# Side-chain swaps in a nanobody against endoribonuclease YbeY

The target is endoribonuclease YbeY from the Bacteroidota/Chlorobiota group: MFQFFNTTKLEFPVAETTINELINLFIQRHSCTIEFIEIVLVDEIEIRRINSEYLKRDYITDIISFHYHEESESVDSLNRTCLEGTIYCCLPRIIEQSRELNVKLHTECLRILVHGLLHIFGFDDSTEQQKKIMTMEEDAIIQQIILE

The starting nanobody, numbered sequentially rather than by an antibody scheme: DVQLVESGGGLVQAGGSLRLSCAASGFTGSIPYEYWGRQAPGKGREWVSGIDLVGGLTAYASSVKGRFTISRDNAKNTLYLQMNNLKPEDTALYYCVKAALSPKPGYNWATASKYWGQGTQVTVSS

Computed backbone of the complex, before any changes:
Amino acid sequence: MFQFFNTTKLEFPVAETTINELINLFIQRHSCTIEFIEIVLVDEIEIRRINSEYLKRDYITDIISFHYHEESESVDSLNRTCLEGTIYCCLPRIIEQSRELNVKLHTECLRILVHGLLHIFGFDDSTEQQKKIMTMEEDAIIQQIILE
Amino acid sequence: DVQLVESGGGLVQAGGSLRLSCAASGFTGSIPYEYWGRQAPGKGREWVSGIDLVGGLTAYASSVKGRFTISRDNAKNTLYLQMNNLKPEDTALYYCVKAALSPKPGYNWATASKYWGQGTQVTVSS
């Protein structure tokens, strides 16, 4: 199950039906289950507040992801990663970023959402190799959506 | 010590109402997300309704939408679930979950530890 909340006056360029397709492709590709995914559009003030209060960083960012899990996790094959988390997206920052990168806004929004899901699933991007792997995973999902 | 205590369950006739409470104590971090789940006999866990830290945003499973209302008393640090027009299929152990963040400097993501209550039984007779 996923929920989409827009706390801003801006319209998110990706339709909820496309977000649902993105999530379905993701869980199929990674053989995971979904408990609950929450996507929240926030403005620059709110994303900066979240970044400062929870991540100890004082700047505006495009996305912040929270992964919810029990501390005693199991690697048993029957205990597949269950997706449960919140993705905070700052559309004004994503618009700036799409212009800086010279990419379509719709595509950048898709990438940001997949990026958030990858973090909730357990991917990390702290090294250059990890970033390349995440980009490959993002591309795989985005291509399936764009080709349709 | 972190502790979640649910209350307000019981036996009720179909069409009746119950109000569940979840009292939290011992939390020192920020709680970005709270929800009610339920587990019927012989079934898996089902997410019922959640409330997000940002602006008190609420969401409901389709099976309960329009009948259940989640709310929070921030002063009492207590989560509520008002259940109206109860049906036999609502019979379950109801539990609350709170996710408490640990800061993760240098990243744009973090993990949160989930804490569970023992639950309160709701039984709806026809």

Every structure and binding outcome here is computed, and none comes from a measurement.

## L101Y

The starting nanobody is our first reference, the best design so far. Its CDR3 residue L101 lies against the target's Y54 and F66, and this mutant puts tyrosine there. The result is a large predicted loss. The tyrosine keeps both partners and hydrogen-bonds to the backbone of target Y54, but the nanobody's W109 leaves target D124. The ring probably fits this site less well than leucine does.

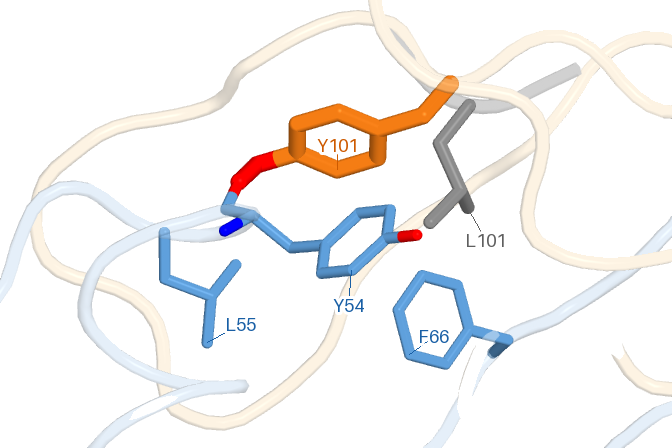
L101Y beside target Y54, L55 and F66, with the old side chain gray, the new one orange and target residues blue. Dashes in these pictures mark polar contacts in a single prediction; the text goes by what most predictions agree on, which may be fewer bonds.

## S30Y

In CDR1, S30 rests on the target's Y54. Swapping it for tyrosine is predicted to destabilize the complex severely. The mutant cannot be placed reliably, so there are no new contacts to read, though a ring may be too bulky here.

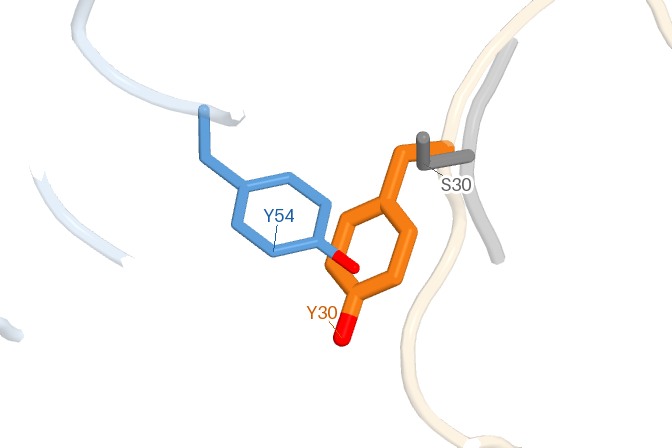
S30Y laid onto the reference pose, with target Y54.

## A110F

The backbone of CDR3 residue A110 hydrogen-bonds to S65 and H67 in a target strand, and the alanine touches target F66. Phenylalanine here is strongly disfavored by the calculation. It keeps these contacts and reaches target L55, but in CDR2, D52 and V54 lose their contacts with target E38 and E46. Accommodating the ring seems to shift the rest of the nanobody.

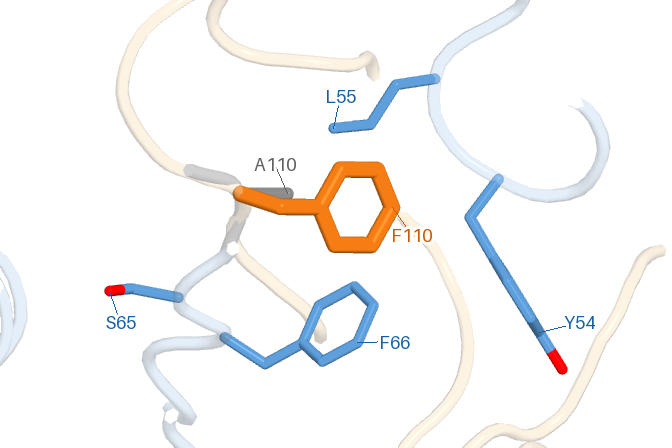
A110F with target Y54, L55, S65 and F66.

## S30A, L53V and L101A

The nanobody's S30 contacts target Y54, its L53 grazes the same ring, and its L101 meets both Y54 and F66. With all three trimmed, predicted binding is weaker. A30 only brushes target Y54, A101 only brushes F66, and V53 has no lasting partner. Thinner cover over these aromatics is the likely cost, though the swaps cannot be separated.

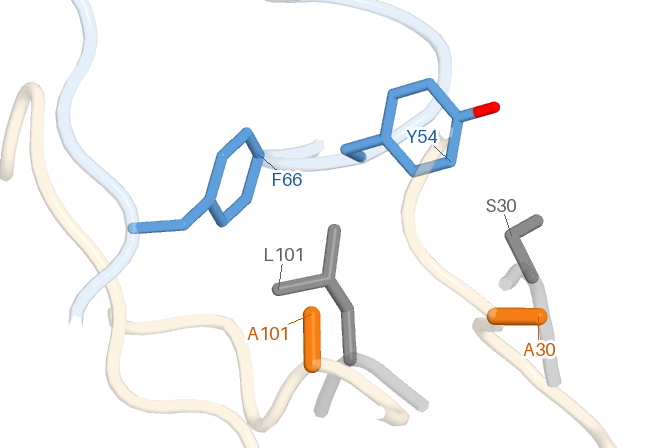
L101A and S30A with target Y54 and F66.

## T111N

T111, in CDR3, sits against the target's H67, and this mutant replaces it with asparagine. It is a far poorer predicted binder, and no dependable pose emerges. Both neighbors of position 111 pair with the target's backbone, so the longer amide may disturb a closely fitted stretch.

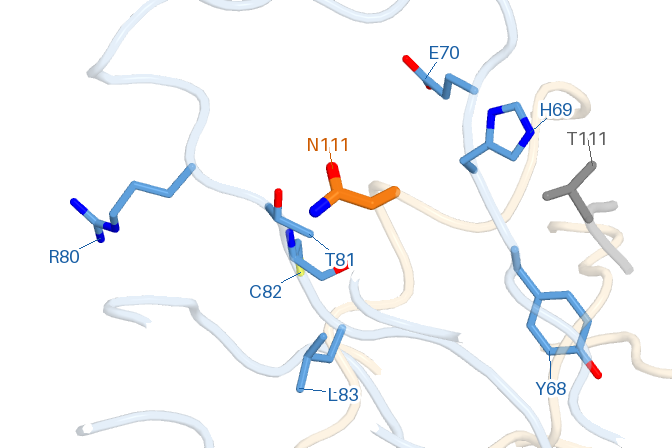
T111N laid onto the reference pose, with target Y68, H69, E70 and R80 through L83.

## N108D

The nanobody's N108 pairs backbone to backbone with target S65. Aspartate keeps its shape and adds a negative charge. The predicted loss is large, and the calculation again leaves the placement uncertain. Backbone pairing alone cannot explain this, but the charge may be unwelcome near target D124, which the adjacent W109 touches.

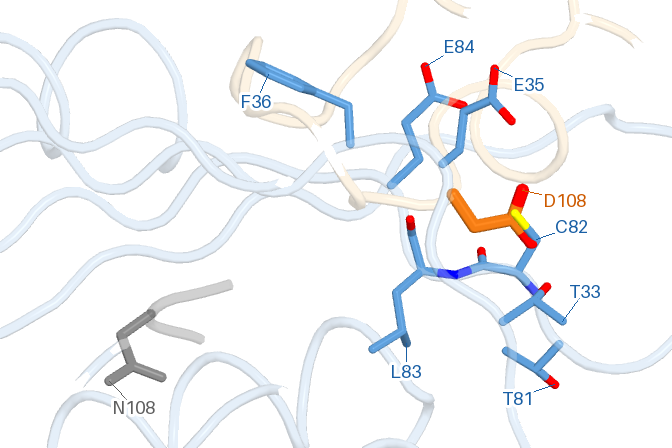
N108D laid onto the reference pose, with target T33, E35, F36 and T81 through E84.

## P32V, K104I and Y107G

P32, in CDR1, skims the target's Y68 and Y88. In CDR3, K104 has no regular partner, while Y107 touches target S126 and hydrogen-bonds through its backbone to target R57. Together these swaps give a predicted gain, and the mutant becomes the reference.

V32 now lies against target Y54, G107 keeps the backbone bond, and I104 stays free. The nanobody's V54 leaves target E46 but gains Y54, F66 and a backbone hydrogen bond to R49. Better seating on the aromatic patch is a plausible reason, although no single swap can take the credit.

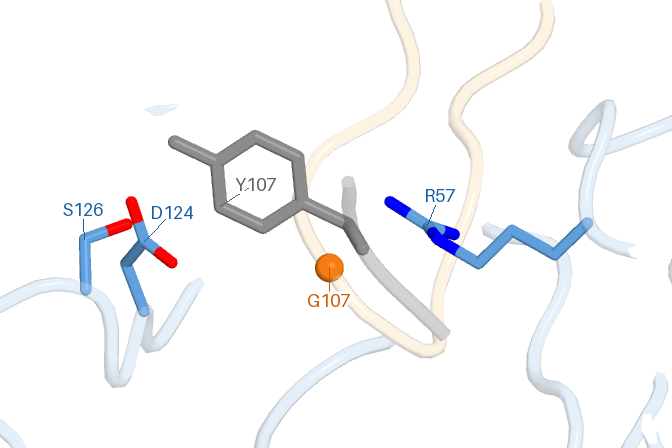
Y107G with target R57, D124 and S126.

## L53V, V54I, A112L and S113R

In CDR2, L53 grazes target Y54, while V54 sits among target R49, I50, Y54, F66 and Y88. In CDR3, A112 touches target Y68 and pairs with the backbone of H67 and H69, and S113 hydrogen-bonds to that same H69. The combination is disfavored by the calculation.

V53 loses touch, I54 keeps valine's partners, and L112 adds target F66. R113 gives up the hydrogen bond and leans on target E71 without a salt bridge, while the nanobody's G107 lets go of target R57. The added bulk may not repay the lost bonds.

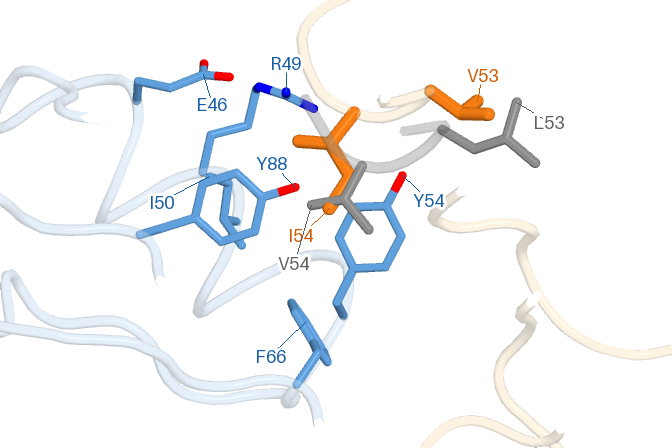
V54I and L53V with target E46, R49, I50, Y54, F66 and Y88.

## L57V, L101K, T111I and K114S

The nanobody's L57 covers target F5 and V40, L101 covers Y54 and F66, and T111 meets H67 and H69. Its K114 lies along target Y68 and H69 and forms salt bridges with E70 and E84. These swaps are predicted to destabilize the complex.

V57 loses target V40, and I111 scarcely reaches the histidines. K101 leaves target F66 and brings its charge near target K56, while S114 trades the salt bridges for hydrogen bonds to the target's backbone. Any of these could contribute.

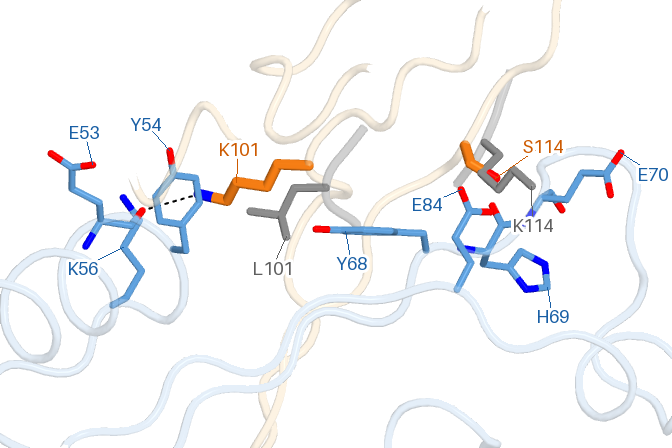
K114S and L101K with target E53, Y54, K56, Y68, H69, E70 and E84.

## Y33S, L57I and T111I

The nanobody's Y33 lies against target F36 and Y68, L57 against F5 and V40, and T111 against H67 and H69. Predicted binding is much weaker for this mutant. S33 hydrogen-bonds to target E38 and Y68 but no longer reaches F36. I57 exchanges target V40 for T7, and I111 keeps only H69. Losing the aromatic contact is a reasonable suspect, but it is not tested alone.

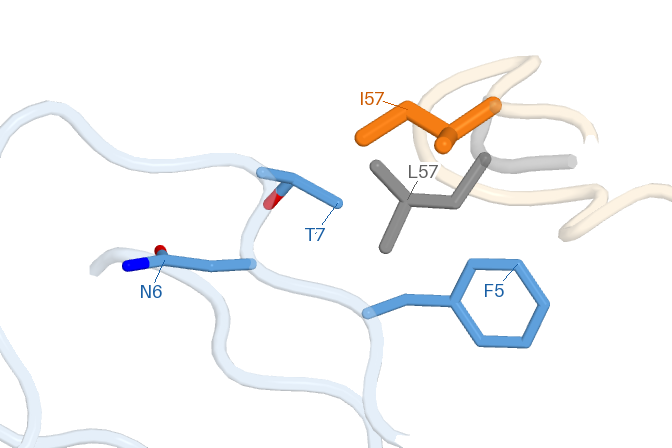
L57I with target F5, N6 and T7, the old binder laid onto the new pose.

## G55T

G55, in CDR2, makes only glancing contact with target E46 and Y88. Threonine here is favored by the calculation and is carried into the new reference. It settles against target Y88, and the nanobody's D52 now lies against that ring too. In CDR1, S30 regains target Y54 and V32 reaches F66, which the nanobody's V54 gives up. The side chain probably fills a gap that glycine leaves beside Y88.

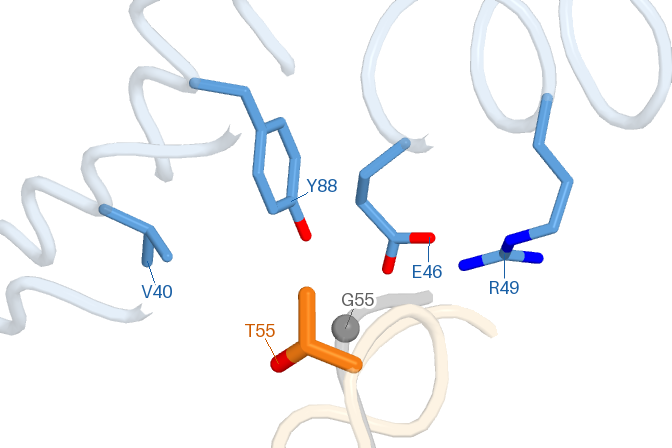
G55T with target V40, E46, R49 and Y88.

## P105V, W109T and S113I

In CDR3, P105 has no consistent partner, W109 spans target S65, H119 and D124, and S113 hydrogen-bonds to target E71. Predicted binding is essentially unchanged, so the reference stands. V105 stays free, T109 loses target D124 but hydrogen-bonds to H119, and I113 rests against E71. Either each swap is tolerated or their effects cancel.

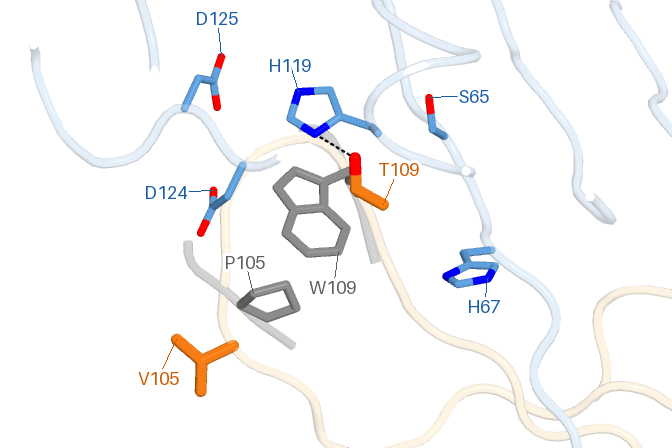
W109T and P105V with target S65, H67, H119, D124 and D125.

## I31V, P105V, T111S and S113I

The nanobody's I31 and P105 make no persistent contact, T111 touches target H69, and S113 hydrogen-bonds to target E71. This mutant is a better predicted binder and takes over as the reference.

S111 hydrogen-bonds to target H69, and I113 lies against E71. V31 stays free, V105 brushes target L55 and R57, and the backbone of the nanobody's G106 now bonds to R57. P105V and S113I also appear in the preceding mutant, which hints that T111S, I31V or keeping W109 makes the difference. A small hydroxyl may suit the closely paired strand.

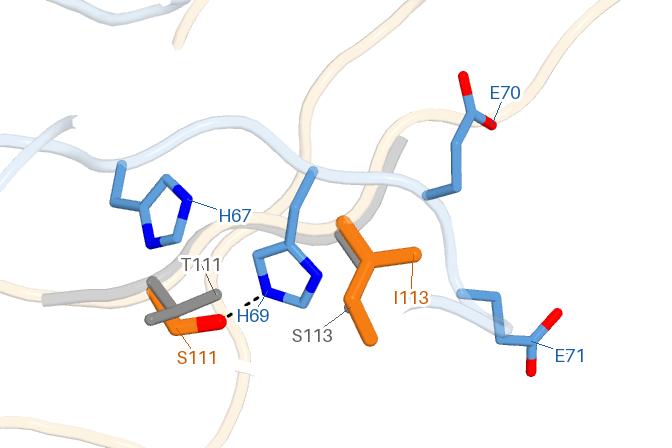
S113I and T111S with target H67, H69, E70 and E71.

## T58E

T58, in CDR2, just brushes the target's F5. Glutamate makes no appreciable difference to predicted binding and is not kept. Its contact with F5 is equally faint, suggesting that this side chain lies mostly outside the interface.

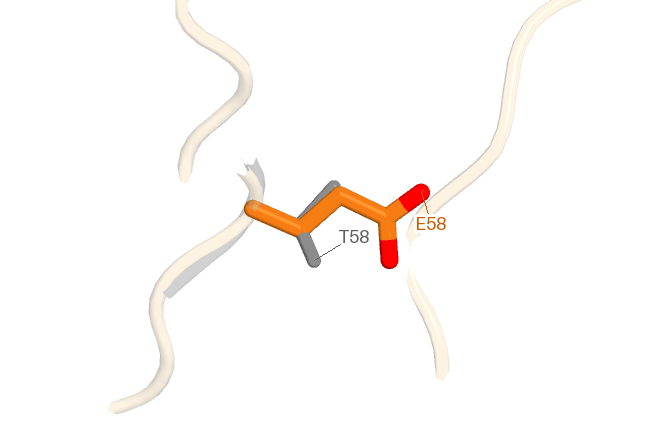
T58E, with no target residue close enough to draw.

## S30P, Y33R, G106S and N108G

In CDR1, S30 touches target Y54, and Y33 touches F36 and Y68. In CDR3, G106 bonds to target R57, while N108 meets I63, pairs with S65 and hydrogen-bonds to H119. Swapping all four brings a predicted loss.

P30 and R33 keep the old partners, and R33 adds salt bridges to target E38 and E84. However, the nanobody's Y35 loses its bond to E84, S106 releases R57, and G108 retains only the backbone pairing. The new salt bridges apparently do not make up for these changes.

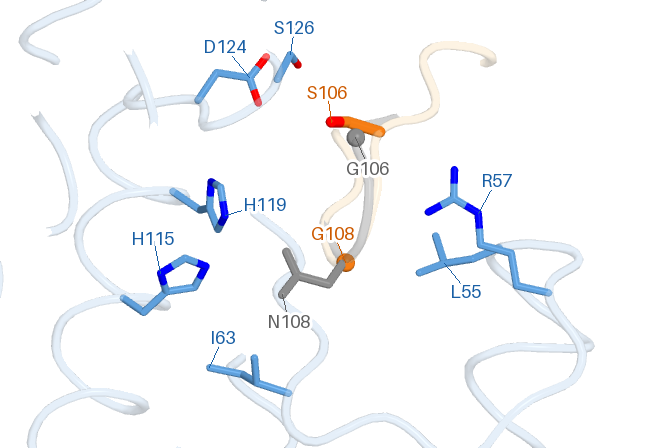
N108G and G106S with target L55, R57, I63, H115, H119, D124 and S126.

## G107D

The nanobody's G107 holds target R57 through a backbone hydrogen bond. With aspartate, the calculation shows neither gain nor loss, and glycine stays. D107 keeps the bond and adds a salt bridge to R57. If that pair is exposed, it may earn little more than it costs in lost hydration.

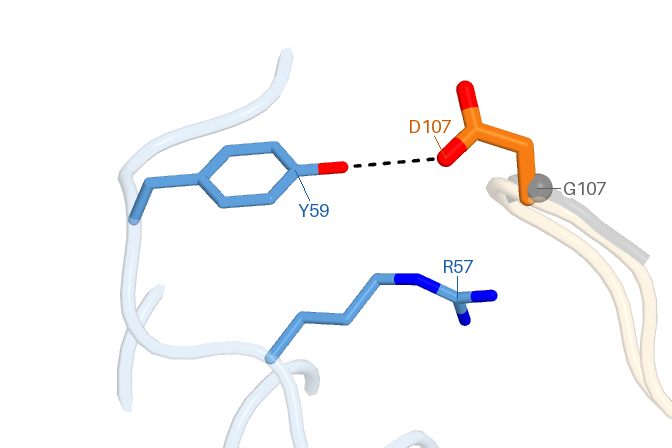
G107D with target R57 and Y59.

## D52Y, L53K and A99G

In CDR2, D52 hydrogen-bonds to target Y88 despite lying near the like charge of E38, and L53 grazes target Y54. In CDR3, A99 touches target Y68. This trio is predicted to destabilize the complex markedly.

Y52 meets target F36 and E38 but loses Y88, and neither K53 nor G99 holds a contact. The nanobody's Y33 also loses target F36, and its Y35 loses the bond to E84. The new ring may crowd its neighbors, although the other swaps could share the blame.

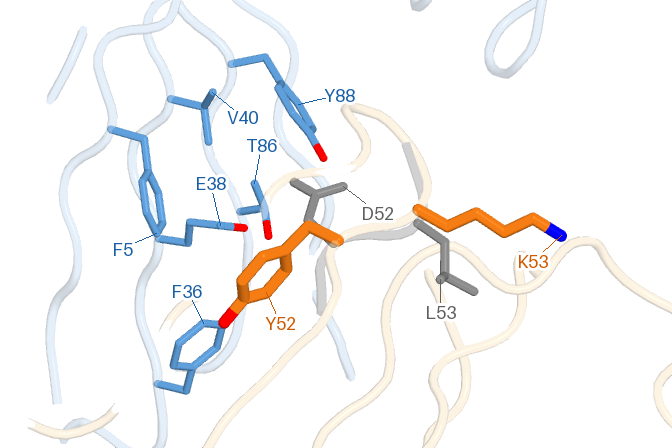
D52Y and L53K with target F5, F36, E38, V40, T86 and Y88.

## G107R

This mutant puts arginine at G107, whose backbone bonds to target R57. Predicted binding stays about level, and the reference is retained. R107 preserves that bond and forms a salt bridge with target D125. Since opposite charges fare alike here, the backbone probably matters more than the side chain.

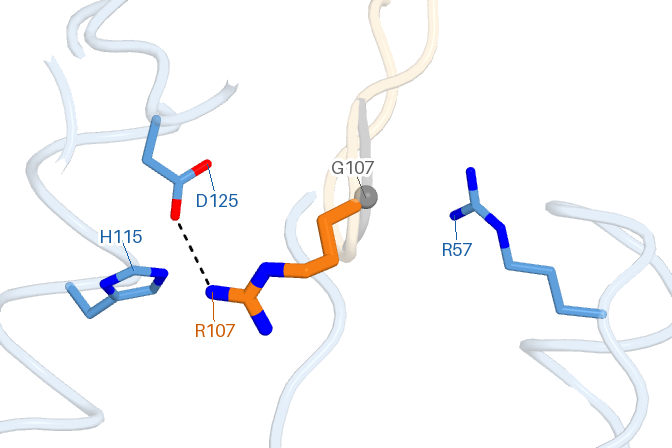
G107R with target R57, H115 and D125.

## The resulting design and what YbeY asks of a binder

The best design carries I31V, P32V, G55T, K104I, P105V, Y107G, T111S and S113I. It is a far better predicted binder than the start, with a confidently modelled interface.

Its sequence: DVQLVESGGGLVQAGGSLRLSCAASGFTGSVVYEYWGRQAPGKGREWVSGIDLVTGLTAYASSVKGRFTISRDNAKNTLYLQMNNLKPEDTALYYCVKAALSPIVGGNWASAIKYWGQGTQVTVSS

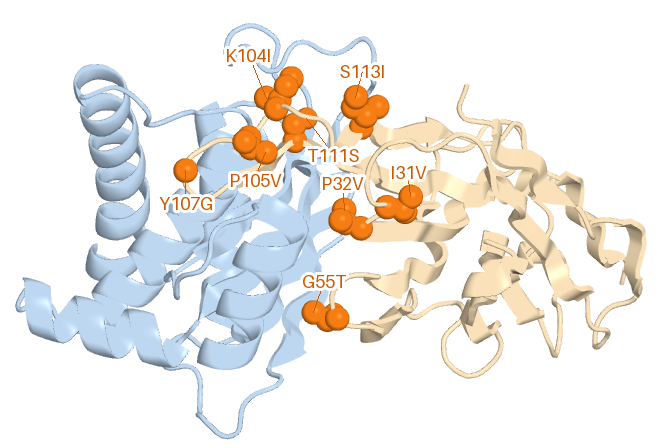
The whole final complex, with the target pale blue, the binder pale orange and side chains that differ from the start as orange spheres.

The predictions favor a CDR3 whose backbone, at 108, 110, 112 and 114, pairs with the target strand from S65 to H69. Small side chains suit its middle, with alanine at 110 and 112 and serine or threonine at 111. The best design keeps neutral asparagine at 108, and lysine at 114 to meet target E70 and E84. Position 107 accepts glycine or either charge while its backbone holds target R57.

Around that strand, the predictions favor closely fitted cover for the target's aromatics. The nanobody's S30, V32, V54 and L101 surround target Y54 and F66, its Y33 meets F36 and Y68, and its L57 covers F5 and V40. At target Y88 sit the nanobody's hydrogen-bonding D52 and its T55, the only swap to give a predicted gain on its own. Support for the other side chains comes partly from combined mutants and is less certain.

The calculation most clearly disfavors tyrosine at 30 or 101, phenylalanine at 110, aspartate at 108 and asparagine at 111. Added salt bridges bring no predicted gain in these mutants, so fit appears to matter more to this surface than extra charge.